# Reviewing a minibinder interface with a putative Se/S carrier protein

The target is a putative Se/S carrier protein-like domain-containing protein from Enterococcaceae.

Target sequence: MESYGVLVFSTTHDAMSTEKAVKEKHLQARIISTPEQIKASCGFSLKYVLADETQIMQVLSEQKITAEGQYHAQGVGLKMTYQIVKEF

Starting binder sequence: PSEAAVRSVARRAADRLFEKKEEGEEAEEAGEEIAEEFAGELSKFEVEALRIGAEFLALTLDEYDSKEEVEDLVANFILNPGYEEEQAEKRRRQ

Folding the sequences together gives this model.
């Protein structure tokens, strides 16, 4: 069983800027392709460890970056389900 | 290029990323060399997107467990030229 957070971005620039900022704070996150269950078109998201969620959301605020949405993922491999947490 | 052509480039670029990582090549140089290698198969904006994406992935390659995931990310970079294409579009509309 695997659980994690997913922040969906509308632009490559915002995804990469967020990844850089969270890595500078030593938070556990990496860029992934946006899951097809969330968005059918190619896109970029940030997969993050749920324990870091509060700090990652603070990074978005500090950088003035607006994600498209925040999701929680749960499951095993290809059987992941995604629950929306917030839309921006 | 067609989506199939982009995926062919992405697969080969992912192979090159892992090879350059084992050779100890610097991320910026790896990005430039990979983009140049495939420039004949891509548009100007796609080449720049590949350069940016390849450099990023070279810096973070250890975080990914499968070549298929890296290949998918490279394809997404090429299919989403991002900031450069957006700026060119704005200039055409002005």
């Amino acid at each position: 069983m695997e659980s994690y957070g997913v922040l969906v971005f509308s632009t490559t620039h915002d995804a990469m800027s967020t990844e850089k900022a969270v890595k500078e704070k030593h938070l556990q996150a990496r860029i992934i392709s946006t899951p097809e269950q969330i968005k059918a078109s190619c896109g970029f998201s940030l997969k993050y460890v749920l324990a870091d969620e509060t700090q990652i959301m603070q990074v978005l605020s500090e950088q003035k970056i607006t994600a498209e949405g925040q999701y929680h993922a749960q499951g095993v491999g290809l059987k992941m389900t995604y629950q929306i947490v917030k839309e921006f | 290029p067609s989506e199939a052509a982009v995926r062919s480039v992405a697969r080969r670029a992912a192979d090159r990323l892992f090879e350059k990582k084992e050779e100890g090549e610097e991320a910026e140089e790896a990005g430039e060399e990979i983009a140049e290698e495939f420039a004949g198969e891509l548009s100007k904006f796609e080449v720049e997107a590949l350069r940016i994406g390849a450099e990023f992935l070279a810096l973070t390659l250890d975080e990914y467990d499968s070549k298929e995931e890296v290949e998918d990310l490279v394809a997404n970079f090429i299919l989403n030229p991002g900031y450069e294409e957006e700026q060119a579009e704005k200039r055409r509309r002005q």

Binding has not been measured, and every structure and outcome described here is a computational prediction.

## Binder helix 4 and the target's strands

The first round, Asn76Lys in binder helix 4, ranks far worse than the starting design. Asn76 hydrogen-bonds to target Ser33 and rests against target Cys42 and Phe44. With lysine, the binder cannot be placed reliably, suggesting that a long, charged side chain fits poorly where the compact amide sits.

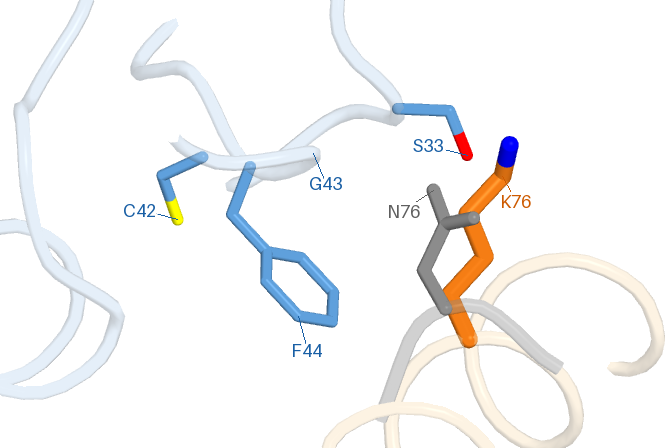
Asn76Lys beside target Ser33, Cys42 and Phe44, with the old side chain gray, the new one orange and target residues blue. These views use one predicted model apiece and draw its polar contacts as dashes; only those that persist from model to model count as bonds in the text.

Asn76Asp is also strongly disfavored by the calculation. Aspartate keeps asparagine's shape but adds a negative charge and gives up a hydrogen-bond donor. No dependable complex emerges, so size alone seems insufficient beside target Ser33 and Phe44.

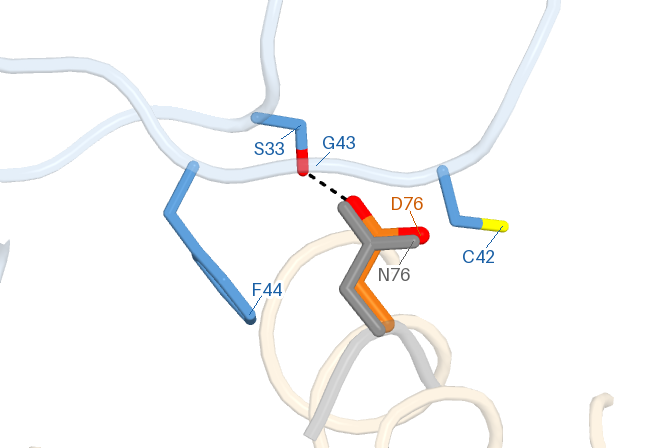
Asn76Asp with target Ser33, Cys42, Gly43 and Phe44.

One helical turn earlier, Leu73Tyr is expected to give a much weaker binder. Leu73 makes hydrophobic contact with Ile32 and Phe44 on the target's strands. Tyrosine's larger ring and polar hydroxyl may be hard to accommodate there, though the variant's placement is too uncertain to confirm this.

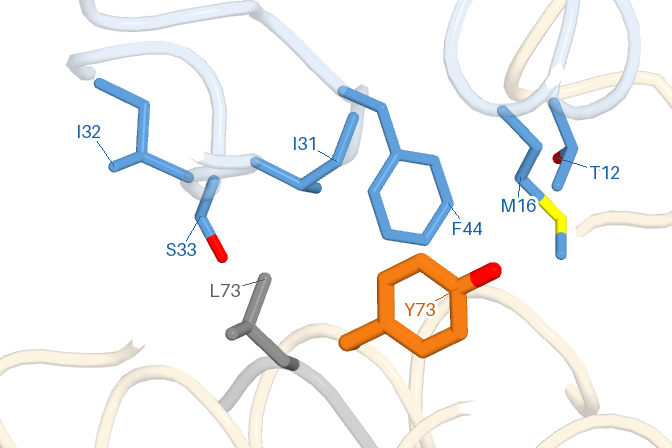
Leu73Tyr laid onto the earlier pose, with target residues including Ile32 and Phe44.

Glu69Val, also in helix 4, ranks far worse. Glu69 forms a salt bridge with target Arg30, which the short, nonpolar valine cannot make. The variant has no trustworthy bound arrangement, plausibly because that charge pair helps locate the helix. The starting sequence remains the working design.

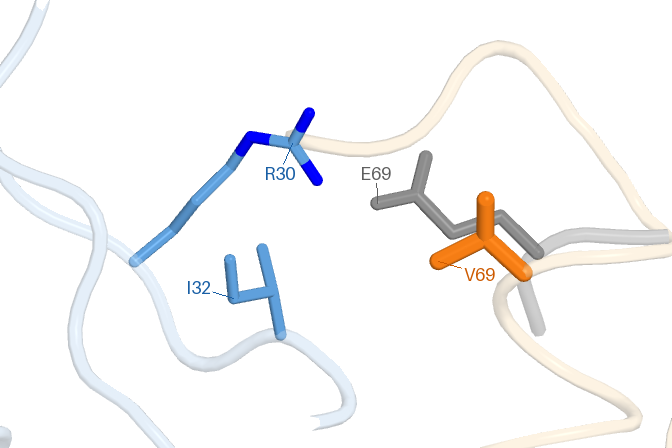
Glu69Val laid onto the earlier pose, near target Arg30 and Ile32.

The next round combines Asp72Gly and Asn80Lys in helix 4, and the calculation favors the pair. Position 72 only grazes target Ser33, before and after. Asn80 has marginal contact with target Thr12, Cys42, Gly43 and Phe44, whereas Lys80 lies against Cys42 and Phe44 and hydrogen-bonds to the backbone of target Ser10. Binder Tyr83 also gains contact with target Cys42. Lysine's reach is a plausible explanation, but neither substitution is tested alone, so the credit cannot be divided. Both enter the working design.

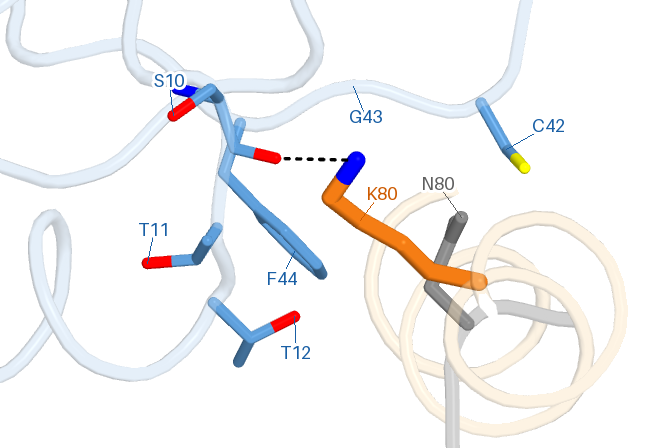
Asn80Lys among target Ser10, Thr11, Thr12, Cys42, Gly43 and Phe44.

## Binder helix 3 and the surface around target Glu19

With Phe56Arg in helix 3, the design is expected to be a weaker binder. Phe56 covers target Met16, Glu19 and Ile31, while arginine keeps only Met16 and forms no salt bridge with Glu19. Binder Glu63 also loses its contact with target Arg30 and its proximity to Glu19. This patch appears to suit a nonpolar ring better than a flexible cation, and Phe56 stays.

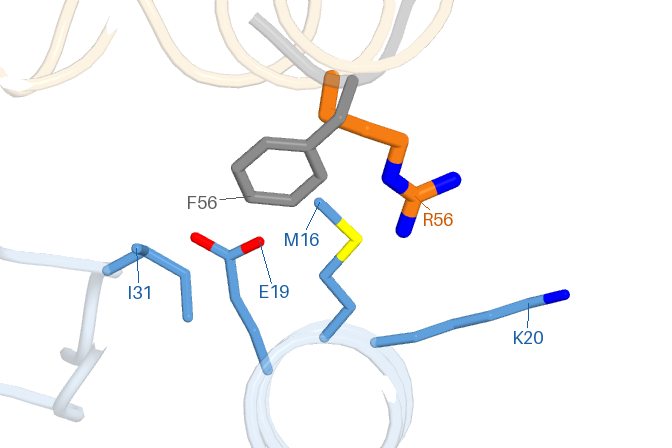
Phe56Arg with target Met16, Glu19, Lys20 and Ile31.

Farther along the same helix, Glu63Asp ranks better and is carried forward. Both acids form a salt bridge with target Lys23, touch target Arg30 and sit near the like charge of target Glu19. Asp63 adds a backbone hydrogen bond to Arg30, so the shorter side chain may let the main chain settle more favorably while preserving the charge pair.

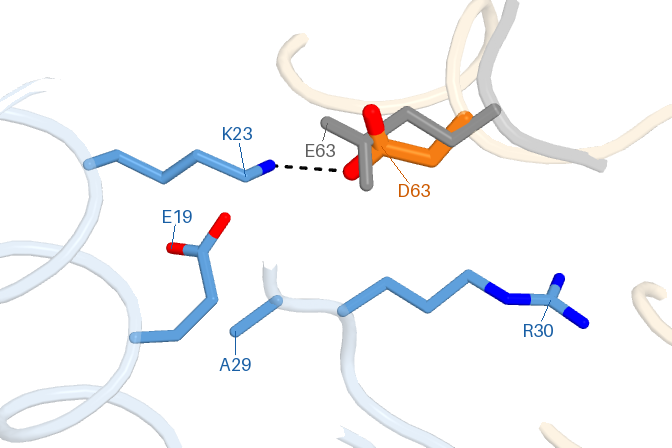
Glu63Asp with target Glu19, Lys23, Ala29 and Arg30.

Lys44Pro, early in binder helix 3, leaves the ranking essentially unchanged. Neither residue makes lasting contact with the target, and proline is often tolerated near the start of a helix. The working design keeps Lys44.

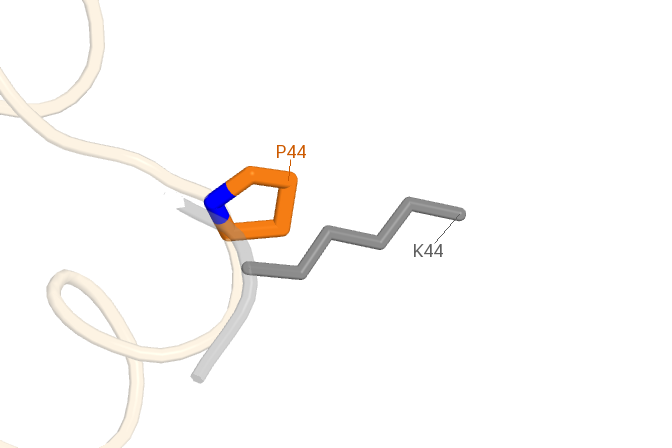
Lys44Pro, with no target residue close enough to be drawn.

## Binder helix 4 beside target Ser33 and the loops

Leu79Met is neither favored nor disfavored, and is not adopted. Both hydrophobic side chains lean on Cys42 in a target loop, so methionine appears to do the same job as leucine. Binder Tyr83 loses contact with target Ser41 and Cys42 at no evident cost.

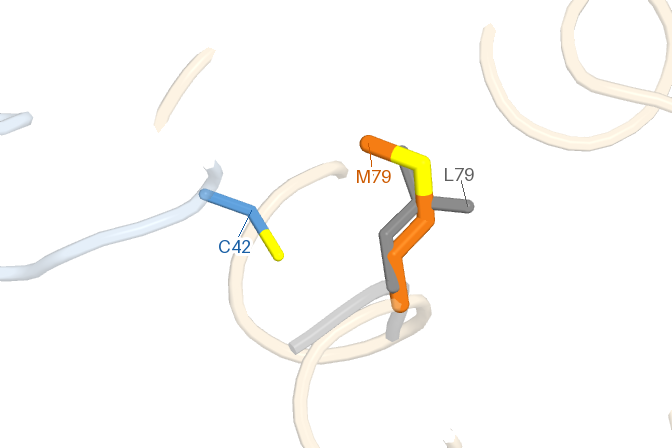
Leu79Met next to target Cys42.

The calculation strongly disfavors Gly72Glu. Where glycine only skims target Ser33, glutamate presses against it, and binder Tyr83 again leaves target Ser41 and Cys42. Since the previous round tolerates that loss, a likelier cause is a long, charged side chain crowding the serine that binder Asn76 engages. Gly72 is retained.

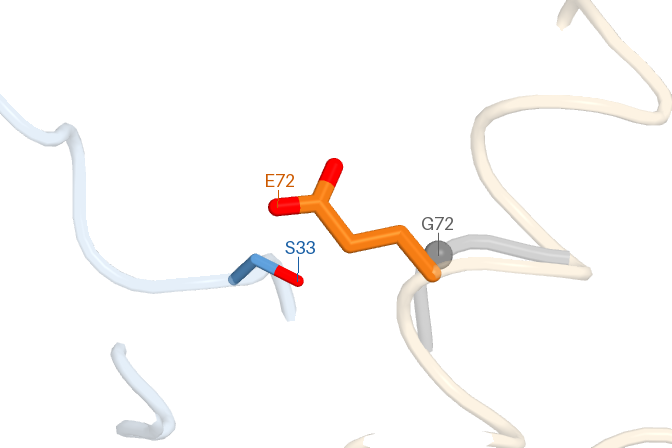
Gly72Glu next to target Ser33.

Glu84Leu, later in helix 4, ranks worse and is set aside. Glu84 lightly brushes target Ser10 and Thr11, while leucine finds no lasting partner, and the same binder Tyr83 contacts disappear. A polar side chain may suit this hydroxyl-bearing loop better, although such faint contacts explain little.

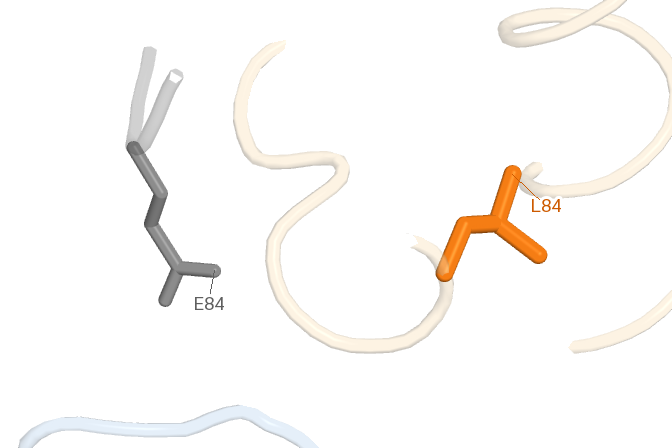
Glu84Leu, with the old binder laid onto the new pose and no target residue close enough to be drawn.

## Polar and aromatic contacts on both binder helices

Back in helix 3, Asp63Gln is expected to make a weaker binder. Glutamine still touches target Arg30 and removes the like-charge pairing with target Glu19. However, the salt bridge to target Lys23 becomes a hydrogen bond, and the backbone hydrogen bond to Arg30 is lost. These losses apparently outweigh the relief from repulsion, and Asp63 remains.

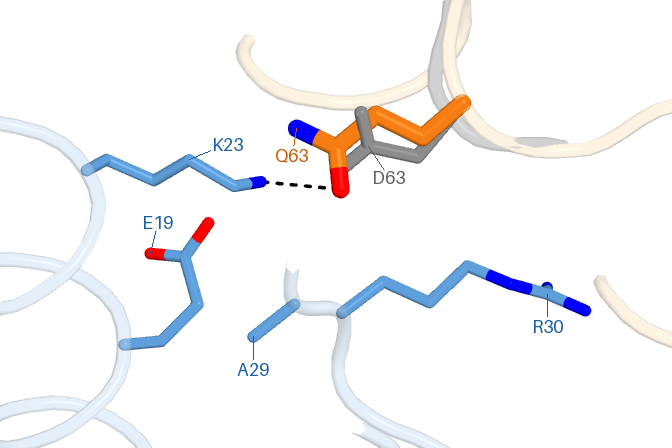
Asp63Gln with target Glu19, Lys23, Ala29 and Arg30.

Asn76His in helix 4 ranks worse than the working design. By now Asn76 also hydrogen-bonds to the backbone of target Gly43. Histidine preserves that bond and the contacts with target Cys42 and Phe44, but touches target Ser33 without hydrogen-bonding to it. This partial imitation of the amide may explain why the setback is milder than with lysine or aspartate.

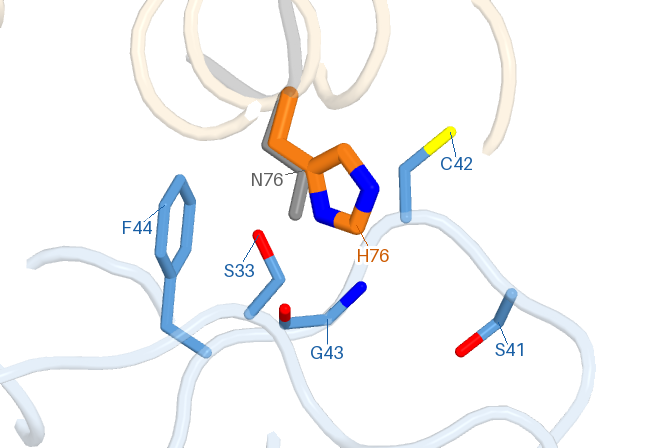
Asn76His with target Ser33, Ser41, Cys42, Gly43 and Phe44.

At the neighboring position, Phe77Leu is heavily disfavored. Phe77 spans target Thr12, Met16 and Phe44, bridging helix and strand, and with leucine the prediction settles on no reliable binding mode. Hydrophobicity alone seems insufficient without the breadth of the ring.

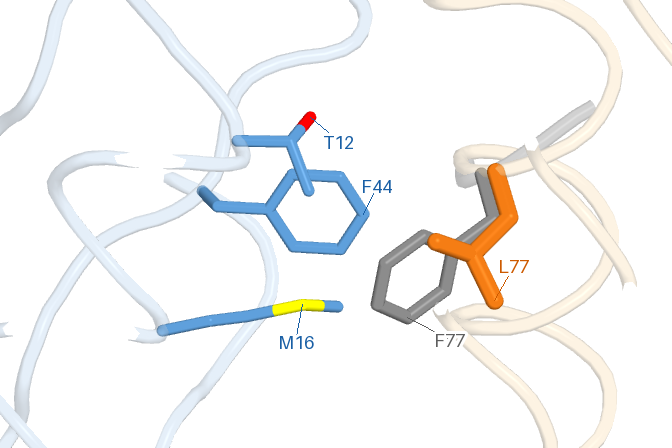
Phe77Leu with target Thr12, Met16 and Phe44.

Phe56Tyr in helix 3 ranks far worse. Tyrosine keeps the ring's contacts with target Met16, Glu19 and Ile31, and adds hydrogen bonds to Glu19 and the Ile31 backbone. Binder Lys80 also gains one to the backbone of target Cys42. The contacts do not explain the result, though burying a hydroxyl may cost more than these bonds repay. The working design keeps Phe56, as it does Asn76 and Phe77.

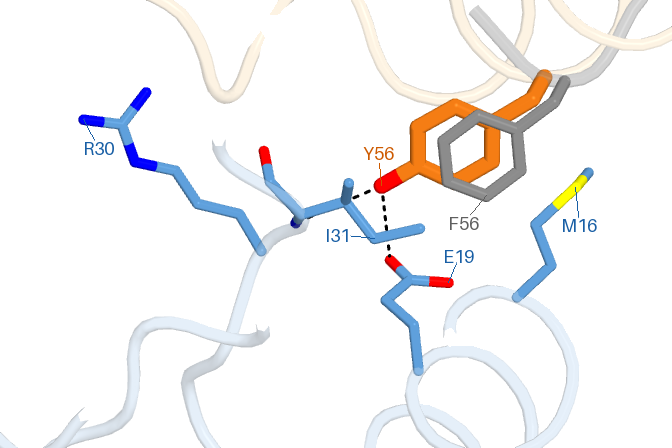
Phe56Tyr with target Met16, Glu19, Arg30 and Ile31.

Pro81Gly, within helix 4, is expected to give a much stronger binder and joins the working design. Proline has no persistent target contact, glycine only just reaches target Thr12, and binder Tyr83 loses contact with target Ser41 and Cys42. These changes hardly account for so large a gain. Removing proline may free the helix to adjust, which would fit the resulting model: binder Glu84 now rests against target Thr11 and Thr12 and hydrogen-bonds to the side chain and backbone of Thr12.

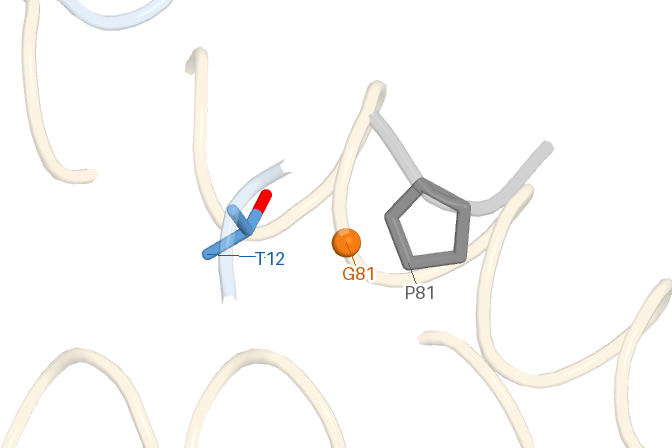
Pro81Gly near target Thr12, with the old binder laid onto the new pose.

## The whole interface

The best design carries Glu63Asp, Asp72Gly, Asn80Lys and Pro81Gly. It ranks far better than the start, and its interface is predicted with confidence.

Final binder sequence: PSEAAVRSVARRAADRLFEKKEEGEEAEEAGEEIAEEFAGELSKFEVEALRIGAEFLALTLDDYDSKEEVEGLVANFILKGGYEEEQAEKRRRQ

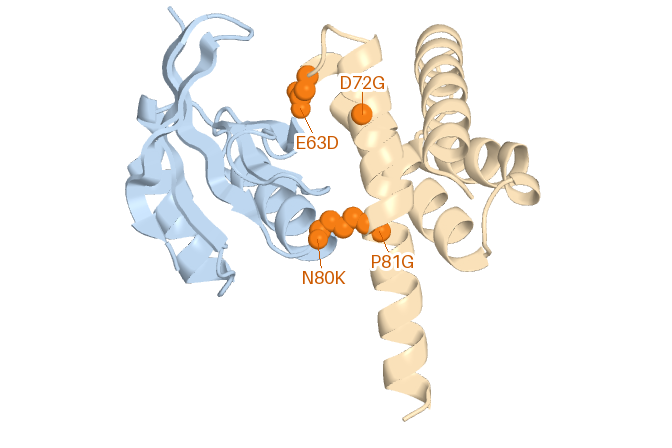
The whole final complex, with the target pale blue, the binder pale orange and side chains that differ from the start as orange spheres.

The predictions favor a nonpolar center, with binder Ile52, Phe56 and Phe77 around target Met16, and binder Leu73 against target Ile32 and Phe44. Phenylalanine is preferred at 56 and 77 and leucine at 73. Binder Ile52 is untested, as is Tyr64, which touches target Arg30 and hydrogen-bonds to the target Ile31 backbone.

Around that center, they favor a short acid at binder position 63 for target Lys23, glutamate at 69 for target Arg30, a neutral asparagine at 76 for target Ser33 and Gly43, and glutamate at 84 for target Thr12. Binder Gly72 and Lys80 are favored as a pair, and glycine is strongly preferred to proline at 81. Binder positions 44 and 79 tolerate the substitutions tried, and the Tyr83 contacts appear dispensable.

The calculations argue against arginine or tyrosine at binder position 56, tyrosine at 73, leucine at 77, glutamate at 72, a charge or histidine ring at 76, and uncharged replacements for the acids at 63, 69 and 84. Extra modelled hydrogen bonds do not by themselves signal a better design.